Client: Which surface of the target does this minibinder cover?

Consultant: An exposed strand and the largely nonpolar helices on either side, in 2,3-dihydro-2,3-dihydroxybenzoate dehydrogenase from Edaphobacter lichenicola.

Client: Here is the target: MRKIVGERLDILVANAGISRPATIEETTVADFDALFAVNVRAPFFLVQQLLPILKEGSSVVLLSSLAAHAAVGNLSAYAASKGAIDTLVKHFAFILGARGIRVNAVAPGVVETDMSSFAKTDAGRDFTLGMQALKRVAQPDEIAGAIAFLACDTARWVTGDTLRVDGGSKL

And the 63-residue starting binder: SEQEAIDKIAEKTMEFVAELTKDLDKPVILVFYVGGEFKLYARNAEPLIPEVQKMANDILNGQ

Predicted starting complex, target first:
């Protein structure tokens, strides 16, 4: 499209995501569809539509989750959507590598400012720290550092990987 | 909240990218989804924000 012709984008962080906890029995089609629209369709087609301005040396960082790598809580539909991201990262990286484009994801665990009501209780905090090797809840800047590393040239030989940034959760 | 976490992640990501990039002229876009909306941050790519915002909204609405 003429609107983006002649532009170049060196770094795309496509980290759209929503979480909707529900048991298997209580998961609705509407919530399932909303999870996949935001967590899977959006990053897929954003990368697709931005391909004309992603060039050699460009880096794409997508958003996965601890939930795609370990069974935690009532998150099966959400986890499936983030597992799809892990798969997209591999396929996008292999296909776009010939153009010099890297594609990776981060898989955060629990972060201080997005904790659920349960996770903010003493029991919830004990549960969270019980599954982590590092015995404190991550701050936002600790996730941001991993994103920036993957996005920048210092990670120029890293592609097709989902980096767990979860304090060593459920190893 | 999740919105607070994402806002802070976006802010810090842009700061760290600035620190790690030798060429501060590199175009960067961050795309998040918070509070029912796509939220975009850009450096050296600010004119692209309206187009990328529209892309994201159209994709979400099945267009």
């Amino acid at each position: 499209m003429r609107k983006i012709v002649g532009e170049r984008l060196d770094i795309l962080v496509a980290n759209a995501g929503i979480s909707r906890p529900a048991t298997i029995e209580e998961t609705t089609v509407a919530d399932f569809d909303a999870l996949f629209a935001v967590n899977v369709r959006a990053p897929f087609f954003l990368v697709q539509q931005l391909l004309p301005i992603l060039k050699e040396g460009s880096s794409v960082v997508l958003l996965s989750s601890l939930a795609a790598h370990a069974a935690v809580g009532n998150l099966s539909a959400y986890a499936a959507s983030k597992g799809a991201i892990d798969t997209l990262v591999k396929h996008f990286a292999f296909i776009l590598g010939a153009r010099g484009i890297r594609v990776n994801a981060v898989a955060p665990g629990v972060v201080e400012t997005d904790m659920s009501s349960f996770a903010k209780t003493d029991a919830g905090r004990d549960f969270t720290l019980g599954m982590q090797a590092l015995k404190r809840v991550a701050q936002p800047d600790e996730i941001a550092g991993a994103i920036a590393f993957l996005a920048c040239d210092t990670a120029r030989w890293v592609t097709g990987d989902t980096l767990r940034v979860d304090g060593g959760s459920k190893l | 909240s999740e919105q607070e976490a994402i806002d802070k992640i976006a802010e810090k990501t842009m700061e760290f990218v600035a620190e790690l990039t030798k060429d501060l002229d590199k175009p960067v876009i961050l795309v998040f989804y918070v509070g029912g909306e796509f939220k975009l941050y850009a450096r050296n790519a600010e004119p692209l924000i309206p187009e990328v915002q529209k892309m994201a909204n159209d994709i979400l609405n099945g267009q």

Consultant: Binder residues 27 to 31 pair with that strand through backbone hydrogen bonds. The binder's first helix lies along target Pro140 to Cys152, and its second along Ala37 to Leu50. All structures and binding changes here are computed, not measured.

Client: Suppose someone swaps in Glu4Asn, Lys8Ala, Lys26Ala and Tyr33Ile. Is that an upgrade?

Consultant: No, the prediction is more of a wash. Binder position 26 loses its salt bridge to target Asp10, and the smaller Ile33 keeps target Ala16 and Val38 but loses Ile18. Neither lost contact appears essential.

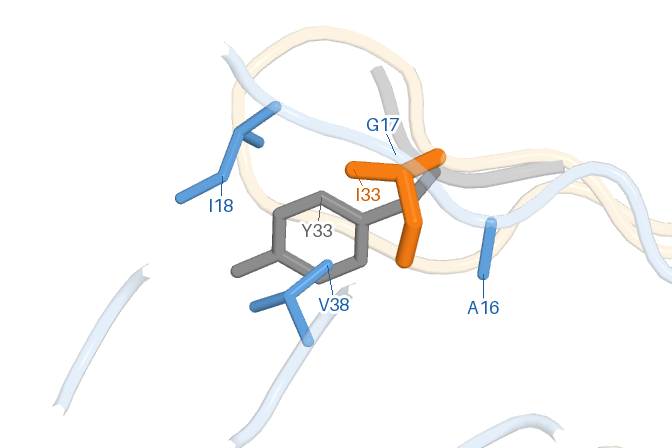
Tyr33Ile beside target Ala16, Ile18 and Val38, with the old side chain gray, the new orange and the target blue. In every panel, a dashed line is a polar contact in that particular model; the text goes by what most predictions agree on, which may be fewer bonds.

Client: Does Lys26Leu with Ala45Asn impair binding?

Consultant: Yes, predicted binding is badly impaired. The bridge to target Asp10 goes again, and binder loop residue 45 loses a faint contact with target Leu9. Since the previous mutant manages without that bridge, the contacts don't explain this drop.

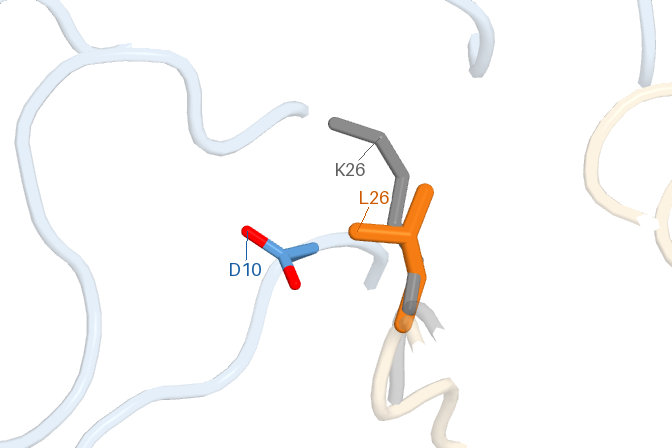
Lys26Leu beside target Asp10.

Client: Could Ala56Gly and Ile59Val weaken the interaction?

Consultant: Unlikely; it is predicted to stay similar. Both shrink the binder's second-helix surface against target Leu46. Val59 also loses target Gln49, but its branched, nonpolar side chain still meets Arg41 and Phe45, which may suffice.

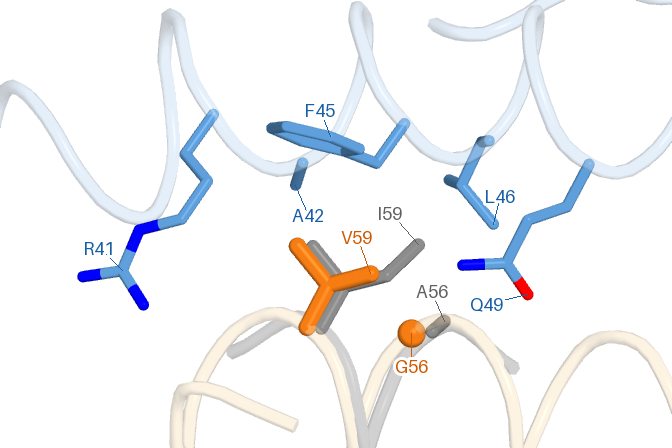
Ile59Val and Ala56Gly near target Arg41, Phe45 and Leu46.

Client: What happens if we go with Ser1Gln, Lys8Arg, Leu20Met and Phe38Tyr?

Consultant: Nothing really; modelled binding is roughly unchanged. Met20 covers target Ala148 and Cys152 as leucine does, and Arg8 stays against target Pro140. Gln1 loses a backbone hydrogen bond to target Thr113, and Tyr38 only grazes target Ala42, at no apparent net cost.

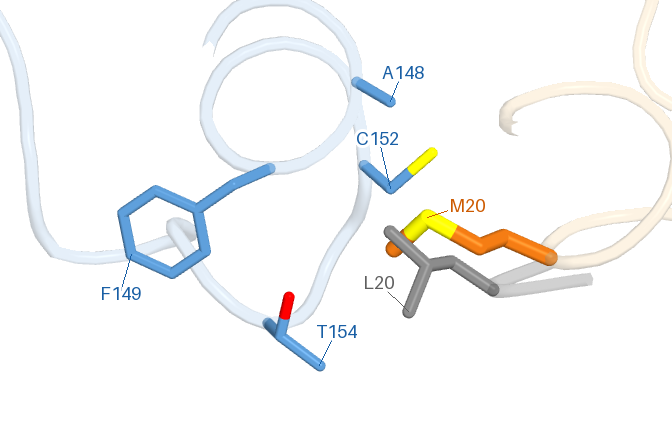
Leu20Met near target Ala148 and Cys152.

Client: Would Lys12Asn, Leu20Glu, Pro27Val and Val52Trp help or hurt?

Consultant: Hurt, in the prediction. Glu20 brings a negative charge to a nonpolar patch and loses target Ala148, a plausible cost. But Val27 also shifts its contacts along the target strand, and bulky Trp52 reaches target Ile53, so blame is uncertain.

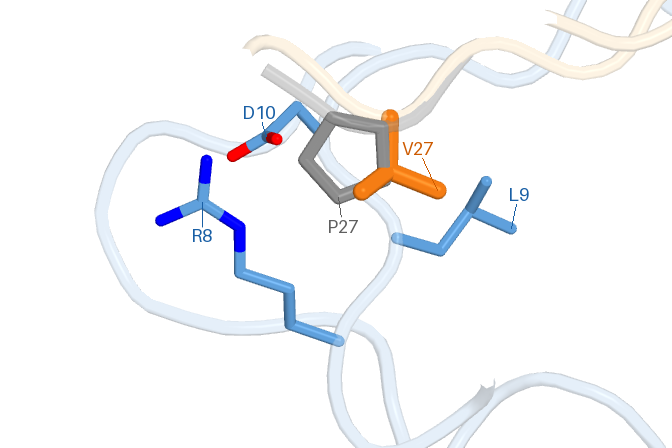
Pro27Val beside target Arg8, Leu9 and Asp10.

Client: Would you expect Ile9Asn, Thr13Gln, Lys26Asp and Glu51Ala to loosen the binder's hold?

Consultant: Yes, the predicted hold loosens greatly. In the first helix, Asn9 trades nonpolar contact with target Pro140 and Ile143 for hydrogen bonds, while Gln13 leaves target Ile147 and bonds to Asn15. Asp26 faces target Asp10, like charge against like. Repulsion and the cost of burying polar groups may both contribute.

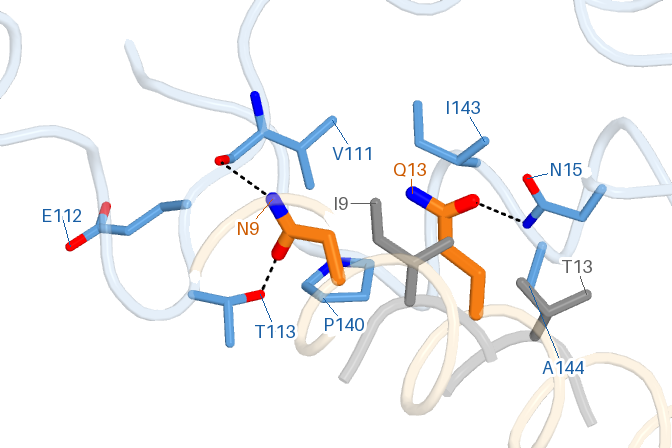
Ile9Asn and Thr13Gln near target Asn15, Pro140 and Ile143, with the old binder laid onto the new pose.

Client: Suppose we take Glu4Arg, Lys12Asn, Val17Tyr and Met55His. An upgrade?

Consultant: No, a large predicted downgrade. Binder Val17 sits against target Ala148 and Cys152; tyrosine leaves Ala148 for Ile11 and Ala151, perhaps for lack of room. His55 gains a hydrogen bond to target Gln49 but gives up nonpolar contact with Leu50. Either could matter.

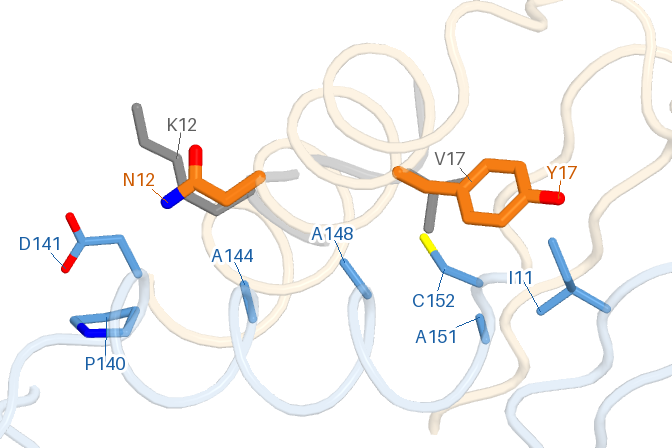
Val17Tyr and Lys12Asn near target Ile11, Asp141 and Cys152.

Client: Do Lys12Ala and Pro27Lys impair binding?

Consultant: No, they improve predicted binding, and this mutant replaces the start as the working design. Ala12 still touches target Asp141. Lys27 sheds proline's packing but keeps the strand pairing and adds a backbone hydrogen bond to target Asp10, plausibly through the amide hydrogen that proline lacks. Val27 makes that bond too, in a poorer mutant, so it guarantees nothing alone.

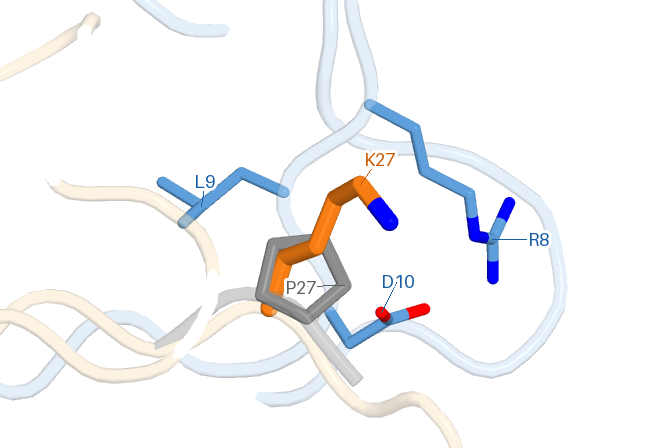
Pro27Lys beside target Arg8, Leu9 and Asp10.

Client: Could adding Ile29Tyr and Ile59Gln weaken the interaction?

Consultant: Yes, it is expected to weaken sharply. Tyr29 keeps its strand pairing but extends a large ring to target Leu50. Gln59 loses target Leu46 and Gln49, as the tolerated valine does, so its polarity or crowding at binder position 29 seems a likelier cause.

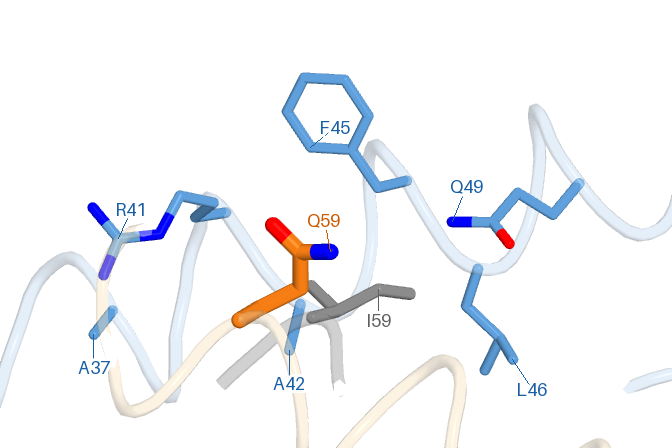
Ile59Gln near target Arg41, Phe45 and Leu46.

Client: What happens with Tyr33Glu and Ile59Phe?

Consultant: Computed binding gets weaker. Glu33 gains a backbone bond to target Asn15 but puts a charge among nonpolar Ala16, Ile18 and Val38. Phe59 keeps target Phe45 and Gln49 yet stops nestling against Arg41 and Leu46, hinting that shape matters alongside hydrophobicity.

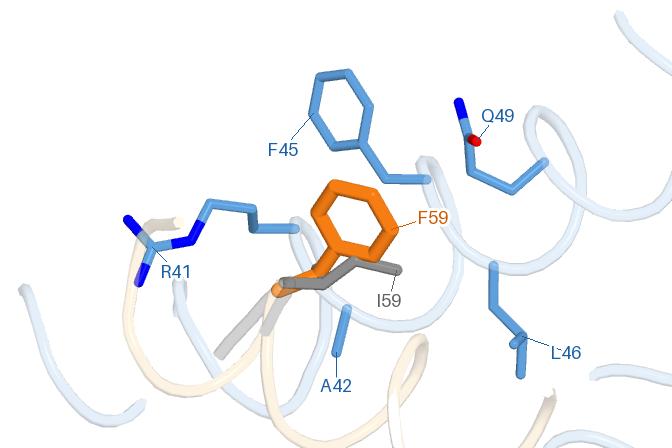
Ile59Phe near target Arg41, Phe45 and Gln49.

Client: Would Gln3Asp, Phe16His, Leu20Arg and Pro47His help or hurt?

Consultant: Help, by the prediction, and all four join the working design. His16 keeps phenylalanine's contacts and adds a hydrogen bond to target Asp141. Arg20's long chain still covers target Ala148 and Cys152, while reaching Phe149 and bonding to Thr154. His47, in the second helix, newly bonds to target Glu7; Asp3 makes no lasting contact. Adding polar bonds while preserving packing may explain the gain, though no mutation is isolated.

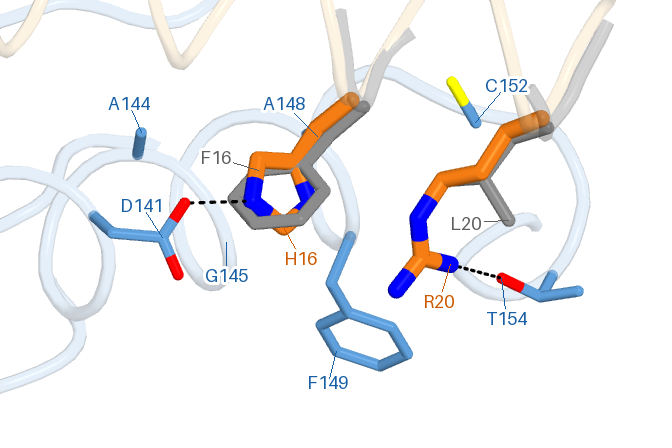
Phe16His and Leu20Arg near target Asp141, Ala148 and Thr154.

Client: Would you expect Lys8Arg and Thr21Leu to loosen the hold?

Consultant: No, the modelled hold is about the same. Arg8 moves from target Thr113 and Pro140 to Met115, and Leu21 reaches target Ala148. The binder's first two residues lose hydrogen bonds, so gains and losses may cancel.

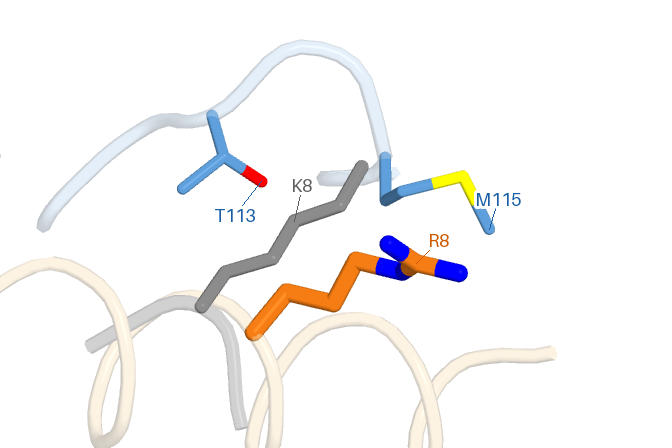
Lys8Arg near target Thr113 and Met115, with the old binder laid onto the new pose.

Client: Suppose someone makes Arg20Leu, Thr21Phe, Ile59Gly and Asn61Glu. Is that an upgrade?

Consultant: No, a predicted downgrade. Gly59 retains the backbone bond to target Arg41 but has no side chain to cover that helix. Leu20 keeps only target Ala148, and binder Val17 loses its contacts. Phe21 settling against target Ile11 and Cys152 apparently cannot compensate.

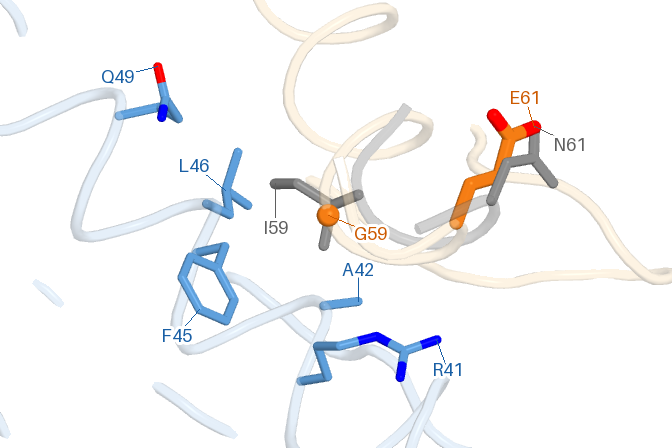
Ile59Gly and Asn61Glu near target Arg41, Phe45 and Leu46.

Client: Do Glu2Ala, Glu4Asp, Phe38Arg and Glu51Ile impair binding?

Consultant: Yes, computed binding is impaired. Ala2 loses hydrogen bonds to target Ser19 and Asp114, Asp4 slips off target Thr113, and Arg38, on the second strand, leaves target Ala42. Ile51 keeps the same neighbors, so the other three look more suspect.

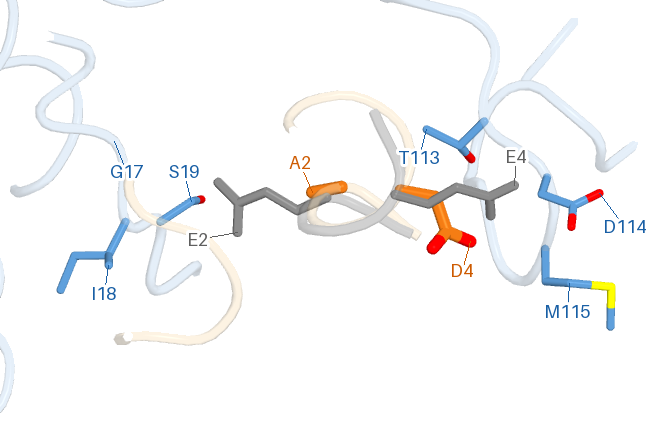
Glu2Ala and Glu4Asp near target Ser19, Thr113 and Asp114.

Client: Could Ile6Met and Lys8Arg weaken the interaction?

Consultant: Unlikely; the prediction stays similar. The longer Met6 reaches target Leu63, while Arg8 keeps target Pro140 and loses Thr113. Position 8 again seems permissive.

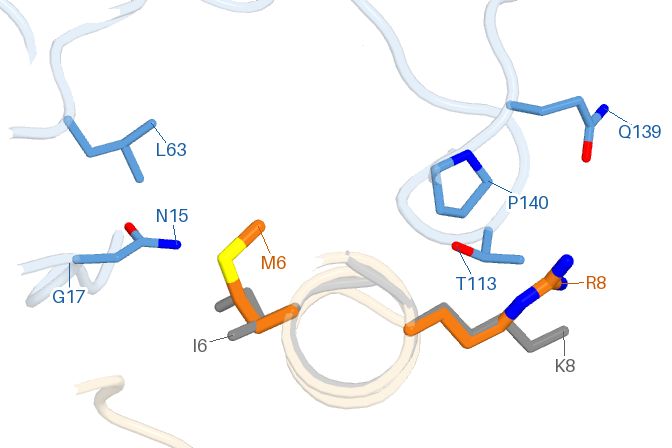
Lys8Arg and Ile6Met near target Leu63, Thr113 and Pro140.

Client: What happens if we go with Ile6Leu and Val52Ile?

Consultant: Predicted binding is roughly unchanged. Both mutations are conservative: Leu6 merely brushes target Gly17, and Ile52 rests on target Leu50 as valine does.

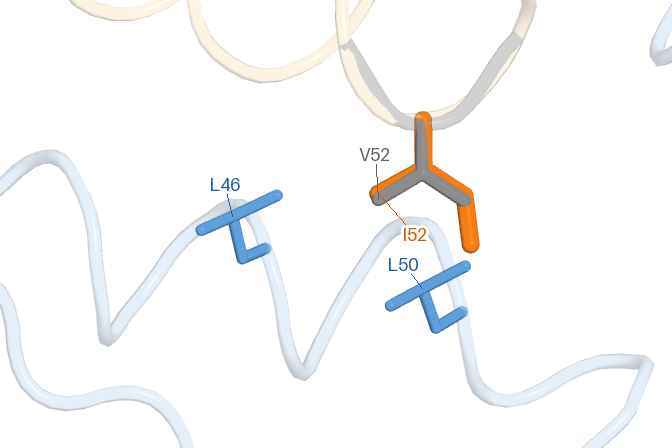
Val52Ile near target Leu46 and Leu50.

Client: Which design comes out best?

Consultant: The one carrying Gln3Asp, Lys12Ala, Phe16His, Leu20Arg, Pro27Lys and Pro47His. It is predicted to bind far better than the start, with a confidently modelled interface: SEDEAIDKIAEATMEHVAERTKDLDKKVILVFYVGGEFKLYARNAEHLIPEVQKMANDILNGQ

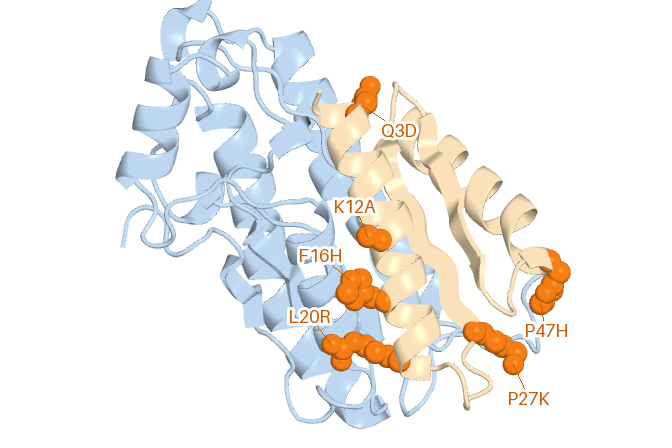
The final complex, with the target pale blue, the binder pale orange and side chains that differ from the start as orange spheres.

Client: So what does this target want from a binder?

Consultant: The predictions favor a strand, binder residues 27 to 33, paired with target Asp10 to Asn15, perhaps best without proline at 27. Around it they favor nonpolar binder side chains of fitting size: isoleucine at 9 and 29, valine at 17, and isoleucine or valine at 59. Toward the edges, they favor residues that both pack and hydrogen-bond, such as His16, Arg20 and His47. Binder positions 6 and 8 tolerate some variety.

They disfavor acids at binder positions 20, 26 and 33, large rings at 17, 29 and 59, polar residues at 9 and 59, and glycine at 59. Each of those appears alongside other mutations, so these cautions are inferences.